Interviewer: The surface this nanobody covers, on a peptidylprolyl isomerase from Basidiomycota, combines aromatic side chains on strands with neighbouring loops and short helices.

The target is MAKPGNRVSMRYVGKLQNGSVFDSNTKGRPFSFRLGKGEVIKGWDEGVKGMQVGSERRLTCPPHLAYGKTKLPGIPANSTLIFDVKLLEIK

The starting nanobody is QVQLQESGGGLVQAGGSLRLSCAASGRTDSISVTGWFRQAPGTEREFVAAISWSDGSTYYADSVKGRFTISIDKAKNTVYLQMNSLKPEDTAVYYCAAILRSRFGIYRFYWGQGTQVTVSS

Predicted complex (target, then binder):
């Protein structure tokens, strides 16, 4: 299962609370990152921990687990972000 | 790819001031937001302040609002944190972070090495 320090490969669909998709990775090269190291939002670093390879989760990331007060292109300030994620591989 | 270099940390008495700098190099044209986070021993890294590269909008944690000011010099690709009225609870390692949008919309964080700020009572 996924632990801090592992490099993980993921599929995902990210949506705003209104259902608009702001990002996805469903084909091609999987999204890869080192878990628990701050490379991604806190909601991912916390929410991917303990996933088994091949499992899927829905991560609901309130602003304090996402980008907080900061407005980004495509992501309004104080957004709750919803991700459907699938763990493909632990390296 | 972006590289971030912090400077300006040090030891200061309570009530004093410091100015931190974060110089960015590499793919600086991709940076959306640069900010400061801090981490005291035994705690989680916490947000301090951020500034948008596009429109200059600023964001502050409540604990520093009114005492800290973030600013940007785009010509030098450098973000500054002016820290006034420092308190012992501001003691931490301060990290510069940049949030870059990839070509597919995902935002990733890039981090500097950190600079120590110690506020003595």
């Amino acid at each position: 299962m996924a632990k801090p320090g592992n490099r993980v490969s993921m599929r995902y669909v990210g949506k705003l609370q209104n259902g608009s998709v702001f990002d996805s990775n469903t084909k091609g090269r999987p999204f890869s990152f080192r878990l628990g190291k701050g490379e991604v939002i806190k909601g991912w670093d916390e929410g991917v921990k303990g996933m088994q390879v091949g499992s899927e989760r829905r991560l609901t990331c309130p602003p304090h687990l996402a980008y907080g007060k900061t407005k980004l292109p495509g992501i309004p300030a104080n957004s709750t972000l919803i991700f459907d994620v699938k763990l493909l591989e632990i390296k | 790819q972006v590289q971030l270099q912090e400077s300006g940390g040090g030891l200061v008495q309570a009530g004093g001031s410091l100015r931190l700098s974060c110089a960015a190099s590499g793919r600086t044209d991709s940076i959306s937001v640069t900010g400061w986070f801090r981490q005291a021993p035994g705690t989680e890294r916490e947000f301090v302040a951020a500034i948008s590269w596009s429109d200059g909008s600023t964001y502050y944690a409540d604990s520093v609002k009114g005492r800290f000011t973030i600013s940007i010099d785009k010509a030098k690709n450098t973000v500054y944190l002016q820290m006034n009225s420092l308190k012992p609870e501001d003691t931490a390692v301060y990290y510069c972070a940049a949030i870059l949008r990839s070509r597919f919309g995902i935002y990733r964080f890039y981090w500097g090495q950190g600079t120590q700020v110690t506020v003595s009572s």

How are mutations judged?

Designer: Structures and outcomes alike are computed, not measured, with each variant's predicted interface compared against the parent, the best design so far. Numbering is sequential along each chain, not an antibody scheme. Mutated residues are the nanobody's, and the partners they touch are the target's.

Interviewer: The first step puts tyrosine in place of both Ser32 in CDR1 and Arg101 in CDR3, leucine in place of Arg108 and arginine in place of Phe109, both also in CDR3. What happens?

Designer: Ser32 and Arg101 only graze the target. Arg108 rests on Phe31, while Phe109 lies against Glu39, Val40, Ile41 and Tyr67. The set is expected to hurt badly. No reliable pose emerges, though putting a charge on Phe109's largely hydrophobic patch is a plausible cause.

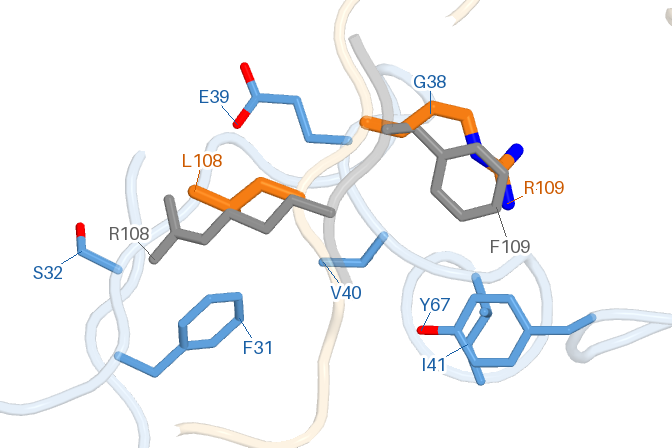
Arginine at 109 and leucine at 108 near target Phe31, Val40 and Tyr67, with old side chains gray, new ones orange and target residues blue. In every panel, a dashed line is a polar contact in that particular model; the text counts only contacts that most of the models share.

Interviewer: And serine in place of Arg101, with glutamate in place of Tyr107?

Designer: Tyr107 packs against Tyr67, Leu72 and Ile75 and hydrogen-bonds to Pro73's backbone. This pair is expected to hurt. The nanobody sits differently, with glutamate against Phe31, perhaps because a carboxylate suits the original nonpolar site poorly.

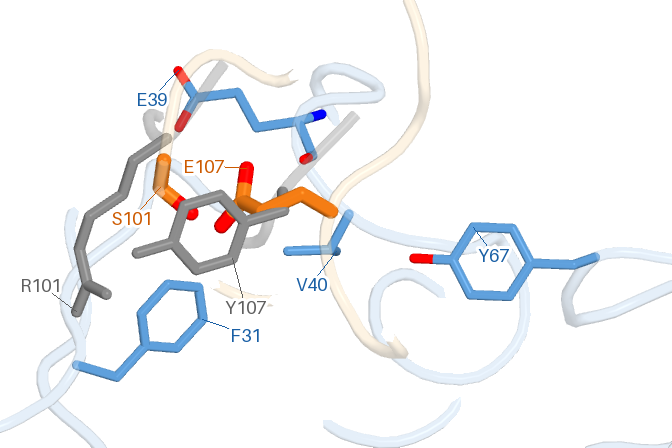
Glutamate at 107 and serine at 101, with target Phe31 and Tyr67.

Interviewer: What about tyrosine in place of Ser32, leucine in place of both Ile99 and Ile106, and phenylalanine in place of Arg108?

Designer: In CDR3, Ile99 touches Tyr67 and Leu72, and Ile106 touches Tyr12 and Phe31. These mutations are expected to hurt severely. Without a trustworthy pose, the cause stays open.

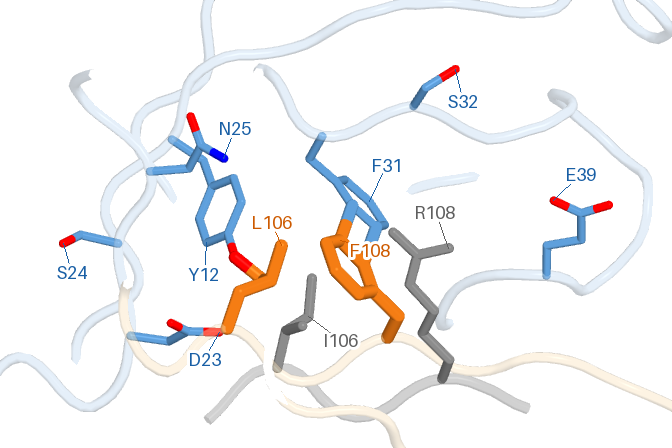
Leucine at 106 and phenylalanine at 108, with target Tyr12 and Phe31.

Interviewer: Alanine in place of Val33, and proline in place of Tyr107?

Designer: Val33, in CDR1, meets Thr70 and Leu72, the latter shared with Tyr107. Here the pair is expected to hurt greatly. The placement becomes uncertain, so no contacts explain it.

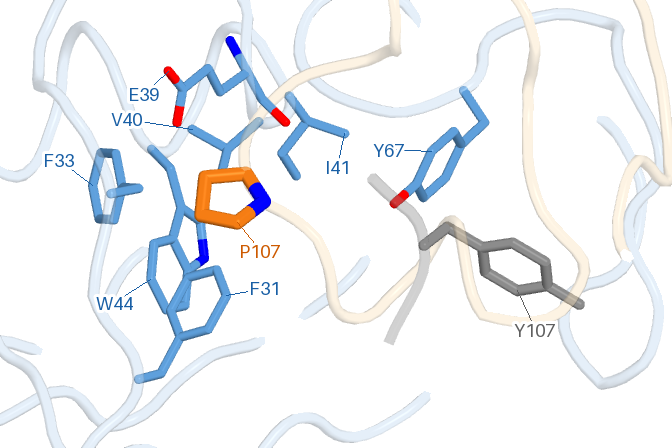
Proline at 107, overlaid near target Val40, Ile41 and Tyr67.

Interviewer: Isoleucine in place of Thr34, and asparagine in place of Phe104?

Designer: Thr34, in CDR1, has no lasting contact, and Phe104, in CDR3, just brushes Asp23. This step is expected to help, and becomes the parent. Asn104 hydrogen-bonds through its backbone to Asn25, possibly anchoring the loop. Ile34 stays off the target but could contribute indirectly.

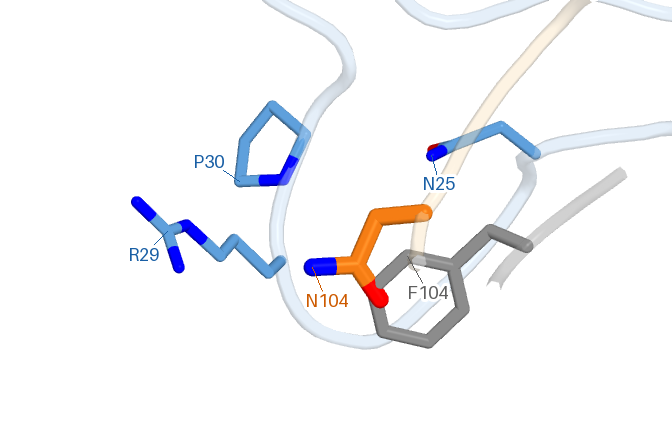
Asparagine at 104, with target Asn25, Arg29 and Pro30.

Interviewer: Next comes aspartate in place of Tyr59, with leucine in place of Tyr107.

Designer: Tyr59, in CDR2, leans on Thr70 and Lys71, and Tyr107 still lies by Leu72. The two are expected to hurt considerably. Asp59 hardly reaches the target, and Leu107 moves among Tyr12, Phe31 and Trp44. Both loosen their hold on the target's Thr70 and Leu72 loop, which may be the cost.

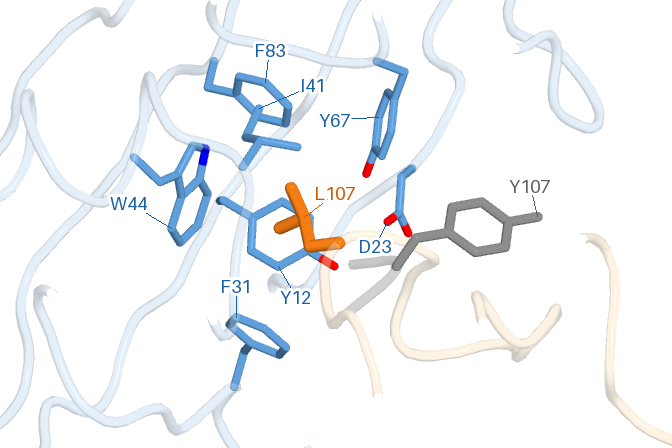
Leucine at 107, with target Tyr12, Phe31 and Trp44.

Interviewer: How about glutamate in place of Ser102, and proline in place of Ile106?

Designer: Ser102, in CDR3, skims Phe31, while Ile106 fills the aromatic pocket of Tyr12, Phe31 and Trp44. The pair is expected to help, giving a new parent. Proline keeps that packing, the nanobody's Gly105 gains a backbone hydrogen bond to Tyr12, and Glu102 stays peripheral. Proline may brace the loop, though its share isn't isolated.

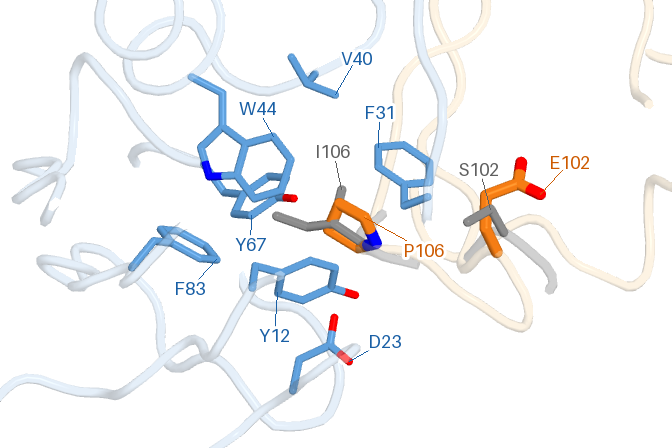
Proline at 106 and glutamate at 102, with target Tyr12, Phe31 and Trp44.

Interviewer: Then glycine in place of Ala50, alanine in place of Tyr107, asparagine in place of Arg108 and histidine in place of Phe109?

Designer: Ala50, in CDR2, grazes Thr70. Tyr107 and Phe109 both pack against Tyr67, and Arg108 now forms a salt bridge with Glu39. Together they are expected to hurt heavily. The pose shifts, Asn108 takes over contacts with Val40 and Ile41, and the nanobody's Glu44 loses its salt bridge to Lys42. Shrinking both aromatics probably leaves too little packing.

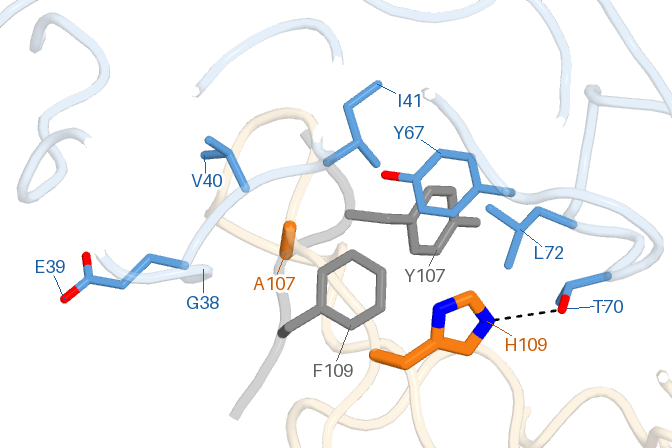
Alanine at 107 and histidine at 109, with target Val40, Tyr67 and Leu72.

Interviewer: Aspartate in place of Ser32, serine in place of Arg101, phenylalanine in place of Asn104 and isoleucine in place of Pro106?

Designer: Ser32 remains marginal, but Arg101 now pairs with Asp23, Asn104 bonds to Asn25, Arg29 and Pro30, and Pro106 occupies the pocket. This is expected to hurt sharply. No dependable pose results; undoing parts of both earlier gains while removing a salt bridge may be why.

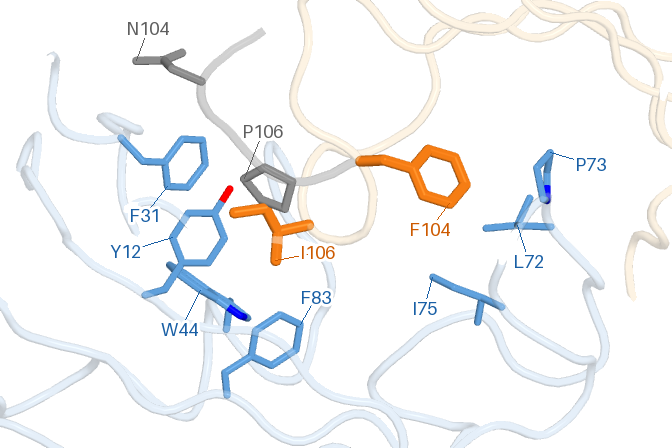
Isoleucine at 106 and phenylalanine at 104, with target Tyr12, Phe31 and Trp44.

Interviewer: On this parent, what of alanine in place of Val33 and proline in place of Tyr107?

Designer: Both old residues touch Leu72, and Tyr107 also reaches Tyr67, Pro73 and Ile75. This time the pair is expected to make little difference, so the parent stays. Proline preserves packing on Tyr67, Leu72 and Ile75, although Arg101's salt bridge disappears. Tolerance evidently depends on the surrounding sequence.

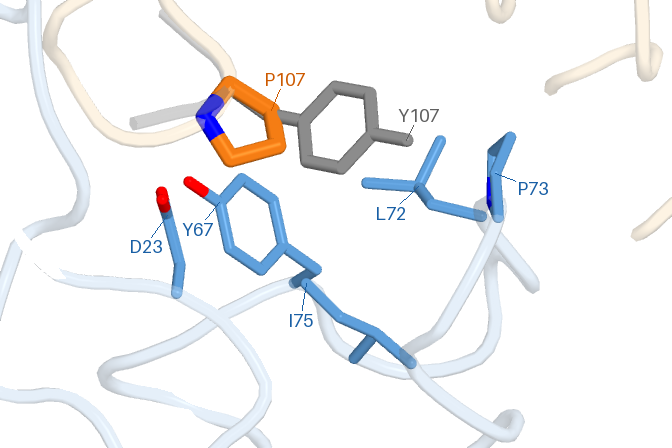
Proline at 107, with target Tyr67, Leu72 and Ile75.

Interviewer: Glycine in place of Ser32, serine in place of Asn104, and arginine in place of both Tyr107 and Phe109?

Designer: Ser32 brushes Leu72, Asn104 holds Asn25, and the aromatics flank Tyr67. The combination is expected to hurt badly. It yields no credible pose, perhaps because charges are costly to bury there.

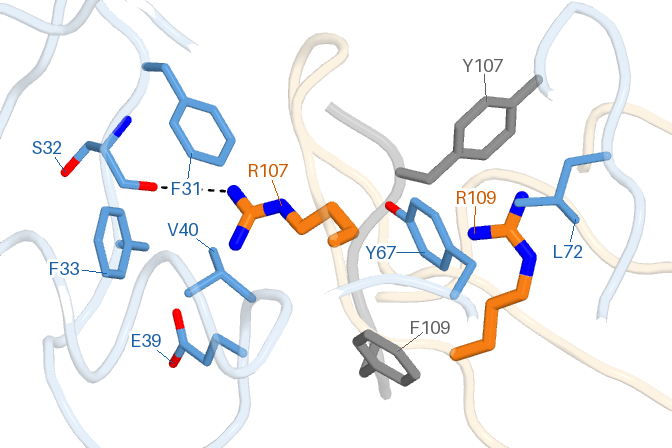
Arginines at 107 and 109, with target Val40, Tyr67 and Leu72.

Interviewer: Glutamine in place of both Tyr59 and Ile99?

Designer: Tyr59 covers Lys69 and Thr70, and Ile99 covers Tyr67 and Leu72. These mutations are expected to hurt substantially. The nanobody repositions and neither glutamine keeps a contact, suggesting that polar amides substitute poorly for this packing.

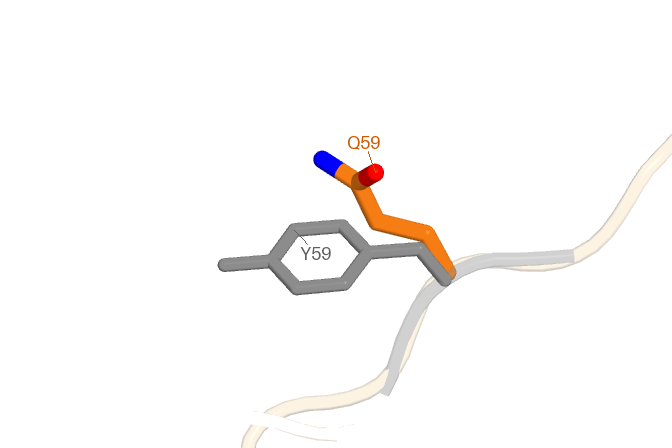
Glutamine at 59, with no target residue near enough to draw.

Interviewer: Glycine in place of Asn104, with arginine in place of Tyr107?

Designer: Asn104 bonds to the backbones of Arg29 and Pro30, and Tyr107 nestles against Leu72 and Ile75. The step is expected to hurt severely. The pose is unresolved; charge at 107 is again a suspect, as is a floppier loop.

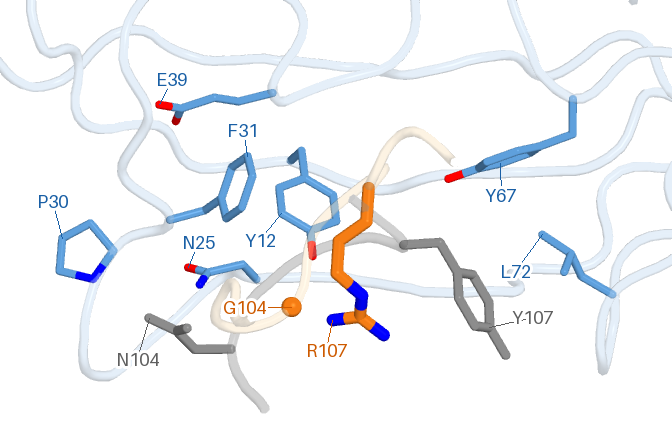
Arginine at 107 and glycine at 104, with target Asn25, Tyr67 and Leu72.

Interviewer: Glycine in place of both Ile99 and Arg101?

Designer: That removes packing on Tyr67 and Leu72 and the salt bridge to Asp23, and is expected to hurt greatly. In the altered pose, Gly99 has no stable partner and Gly101 merely skims Glu39. Added flexibility may compound the lost contacts.

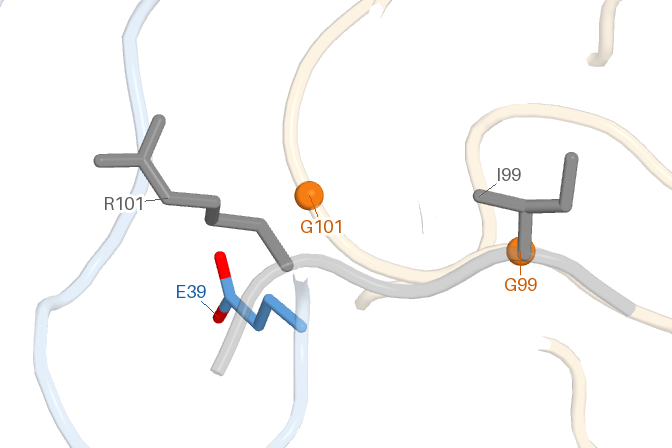
Glycines at 99 and 101, with target Glu39.

Interviewer: Alanine in place of Ser32, and glutamate in place of Tyr107?

Designer: Ser32 lightly touches Leu72 and Pro73, which Tyr107 packs against. The pair is expected to hurt considerably. No convincing pose forms, consistent with this nonpolar site disfavoring either charge.

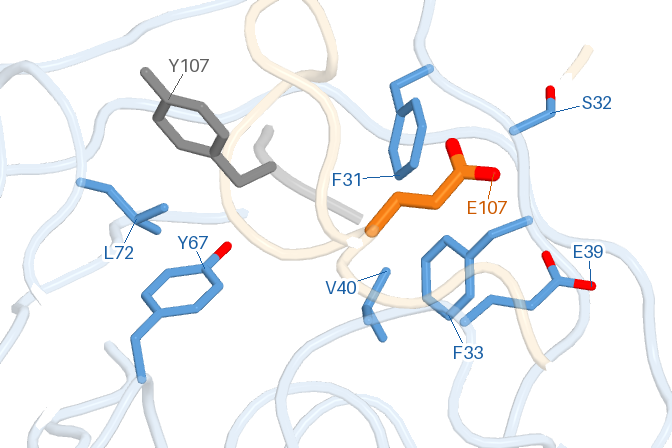
Glutamate at 107, overlaid near target Phe31, Tyr67 and Leu72.

Interviewer: Alanine in place of Pro106, and isoleucine in place of Phe109?

Designer: Pro106 sits against Trp44 in the pocket, and Phe109 spans Val40, Ile41 and Tyr67. The change is expected to hurt heavily. The placement is unreliable, but branched isoleucine may be a poor substitute for a flat ring.

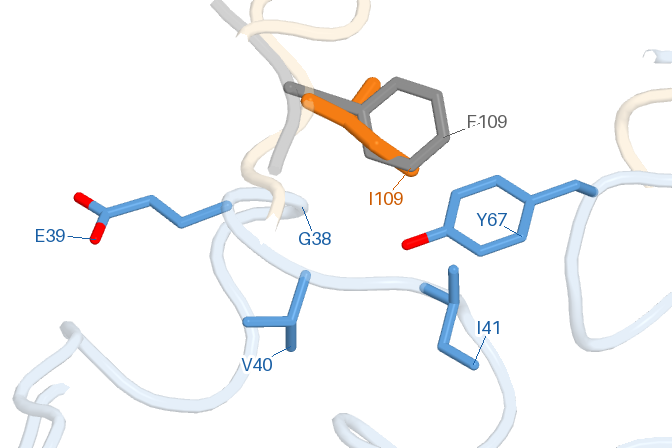
Isoleucine at 109, with target Val40, Ile41 and Tyr67.

Interviewer: And valine in place of Tyr59, tyrosine in place of both Asn104 and Phe109, and glycine in place of Pro106?

Designer: Tyr59 rests on Lys69 and Thr70, Asn104 bonds to Asn25, Pro106 fills the pocket, and Phe109 lies along Glu39 and Val40. This set is expected to help, and is carried forward. Val59 retains Lys69, Tyr104 packs on Arg29 and Phe31, and Gly106's backbone hydrogen-bonds to Tyr12 and Asp23. Tyr109 keeps most of phenylalanine's contacts, while Arg108 regains Phe31. Glycine may let the backbone settle closer, but no single mutation can claim the credit.

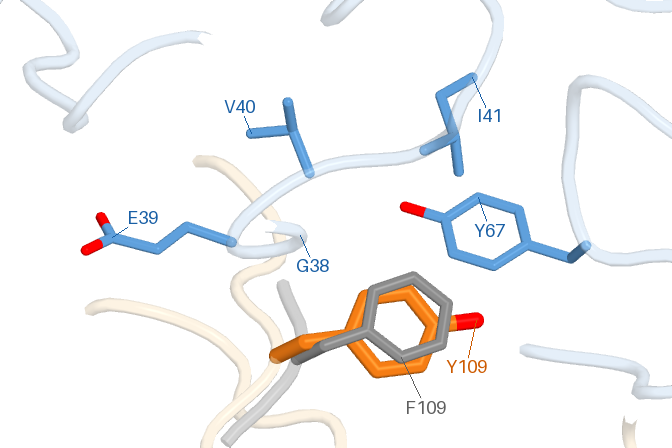
Tyrosine at 109, with target Glu39, Val40 and Tyr67.

Interviewer: Which design is best overall?

Designer: That last one, predicted to be far better than the start, with a confidently modelled interface. It carries Ile34, Val59, Glu102, Tyr104, Gly106 and Tyr109.

Its sequence is QVQLQESGGGLVQAGGSLRLSCAASGRTDSISVIGWFRQAPGTEREFVAAISWSDGSTVYADSVKGRFTISIDKAKNTVYLQMNSLKPEDTAVYYCAAILRERYGGYRYYWGQGTQVTVSS

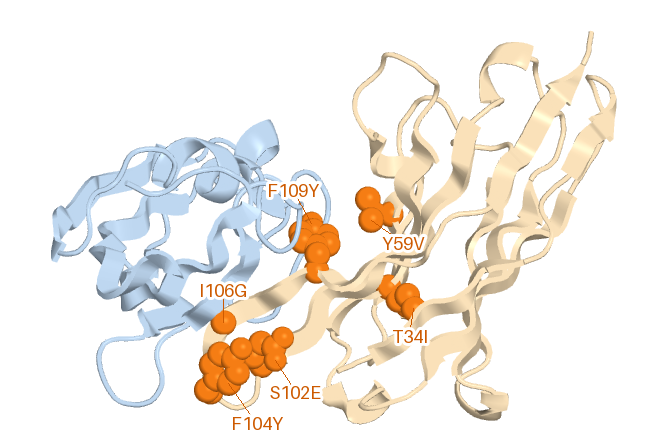
The whole final complex, target pale blue and nanobody pale orange, with side chains that differ from the start as orange spheres.

Interviewer: So what does this target want?

Designer: The predictions favor an interface carried by CDR3: isoleucine at 99 and tyrosine at 107 against the target's Leu72, and phenylalanine or tyrosine at 109 over its Val40 and Tyr67. Proline can serve at 107, depending on context. The aromatic pocket accepts proline at 106 for packing, or glycine for backbone hydrogen bonds, and its rim takes asparagine or tyrosine at 104.

Around that core, the favored design keeps nonpolar side chains at 33 and 59, and salt bridges from its Arg101, Arg108, Glu44 and Asp62 to the target's Asp23, Glu39, Lys42 and Lys69, respectively. Since mutations always come in groups, the warnings are inferences: avoid charge at 107 or 109, polar replacements at 59, and glutamine or glycine at 99.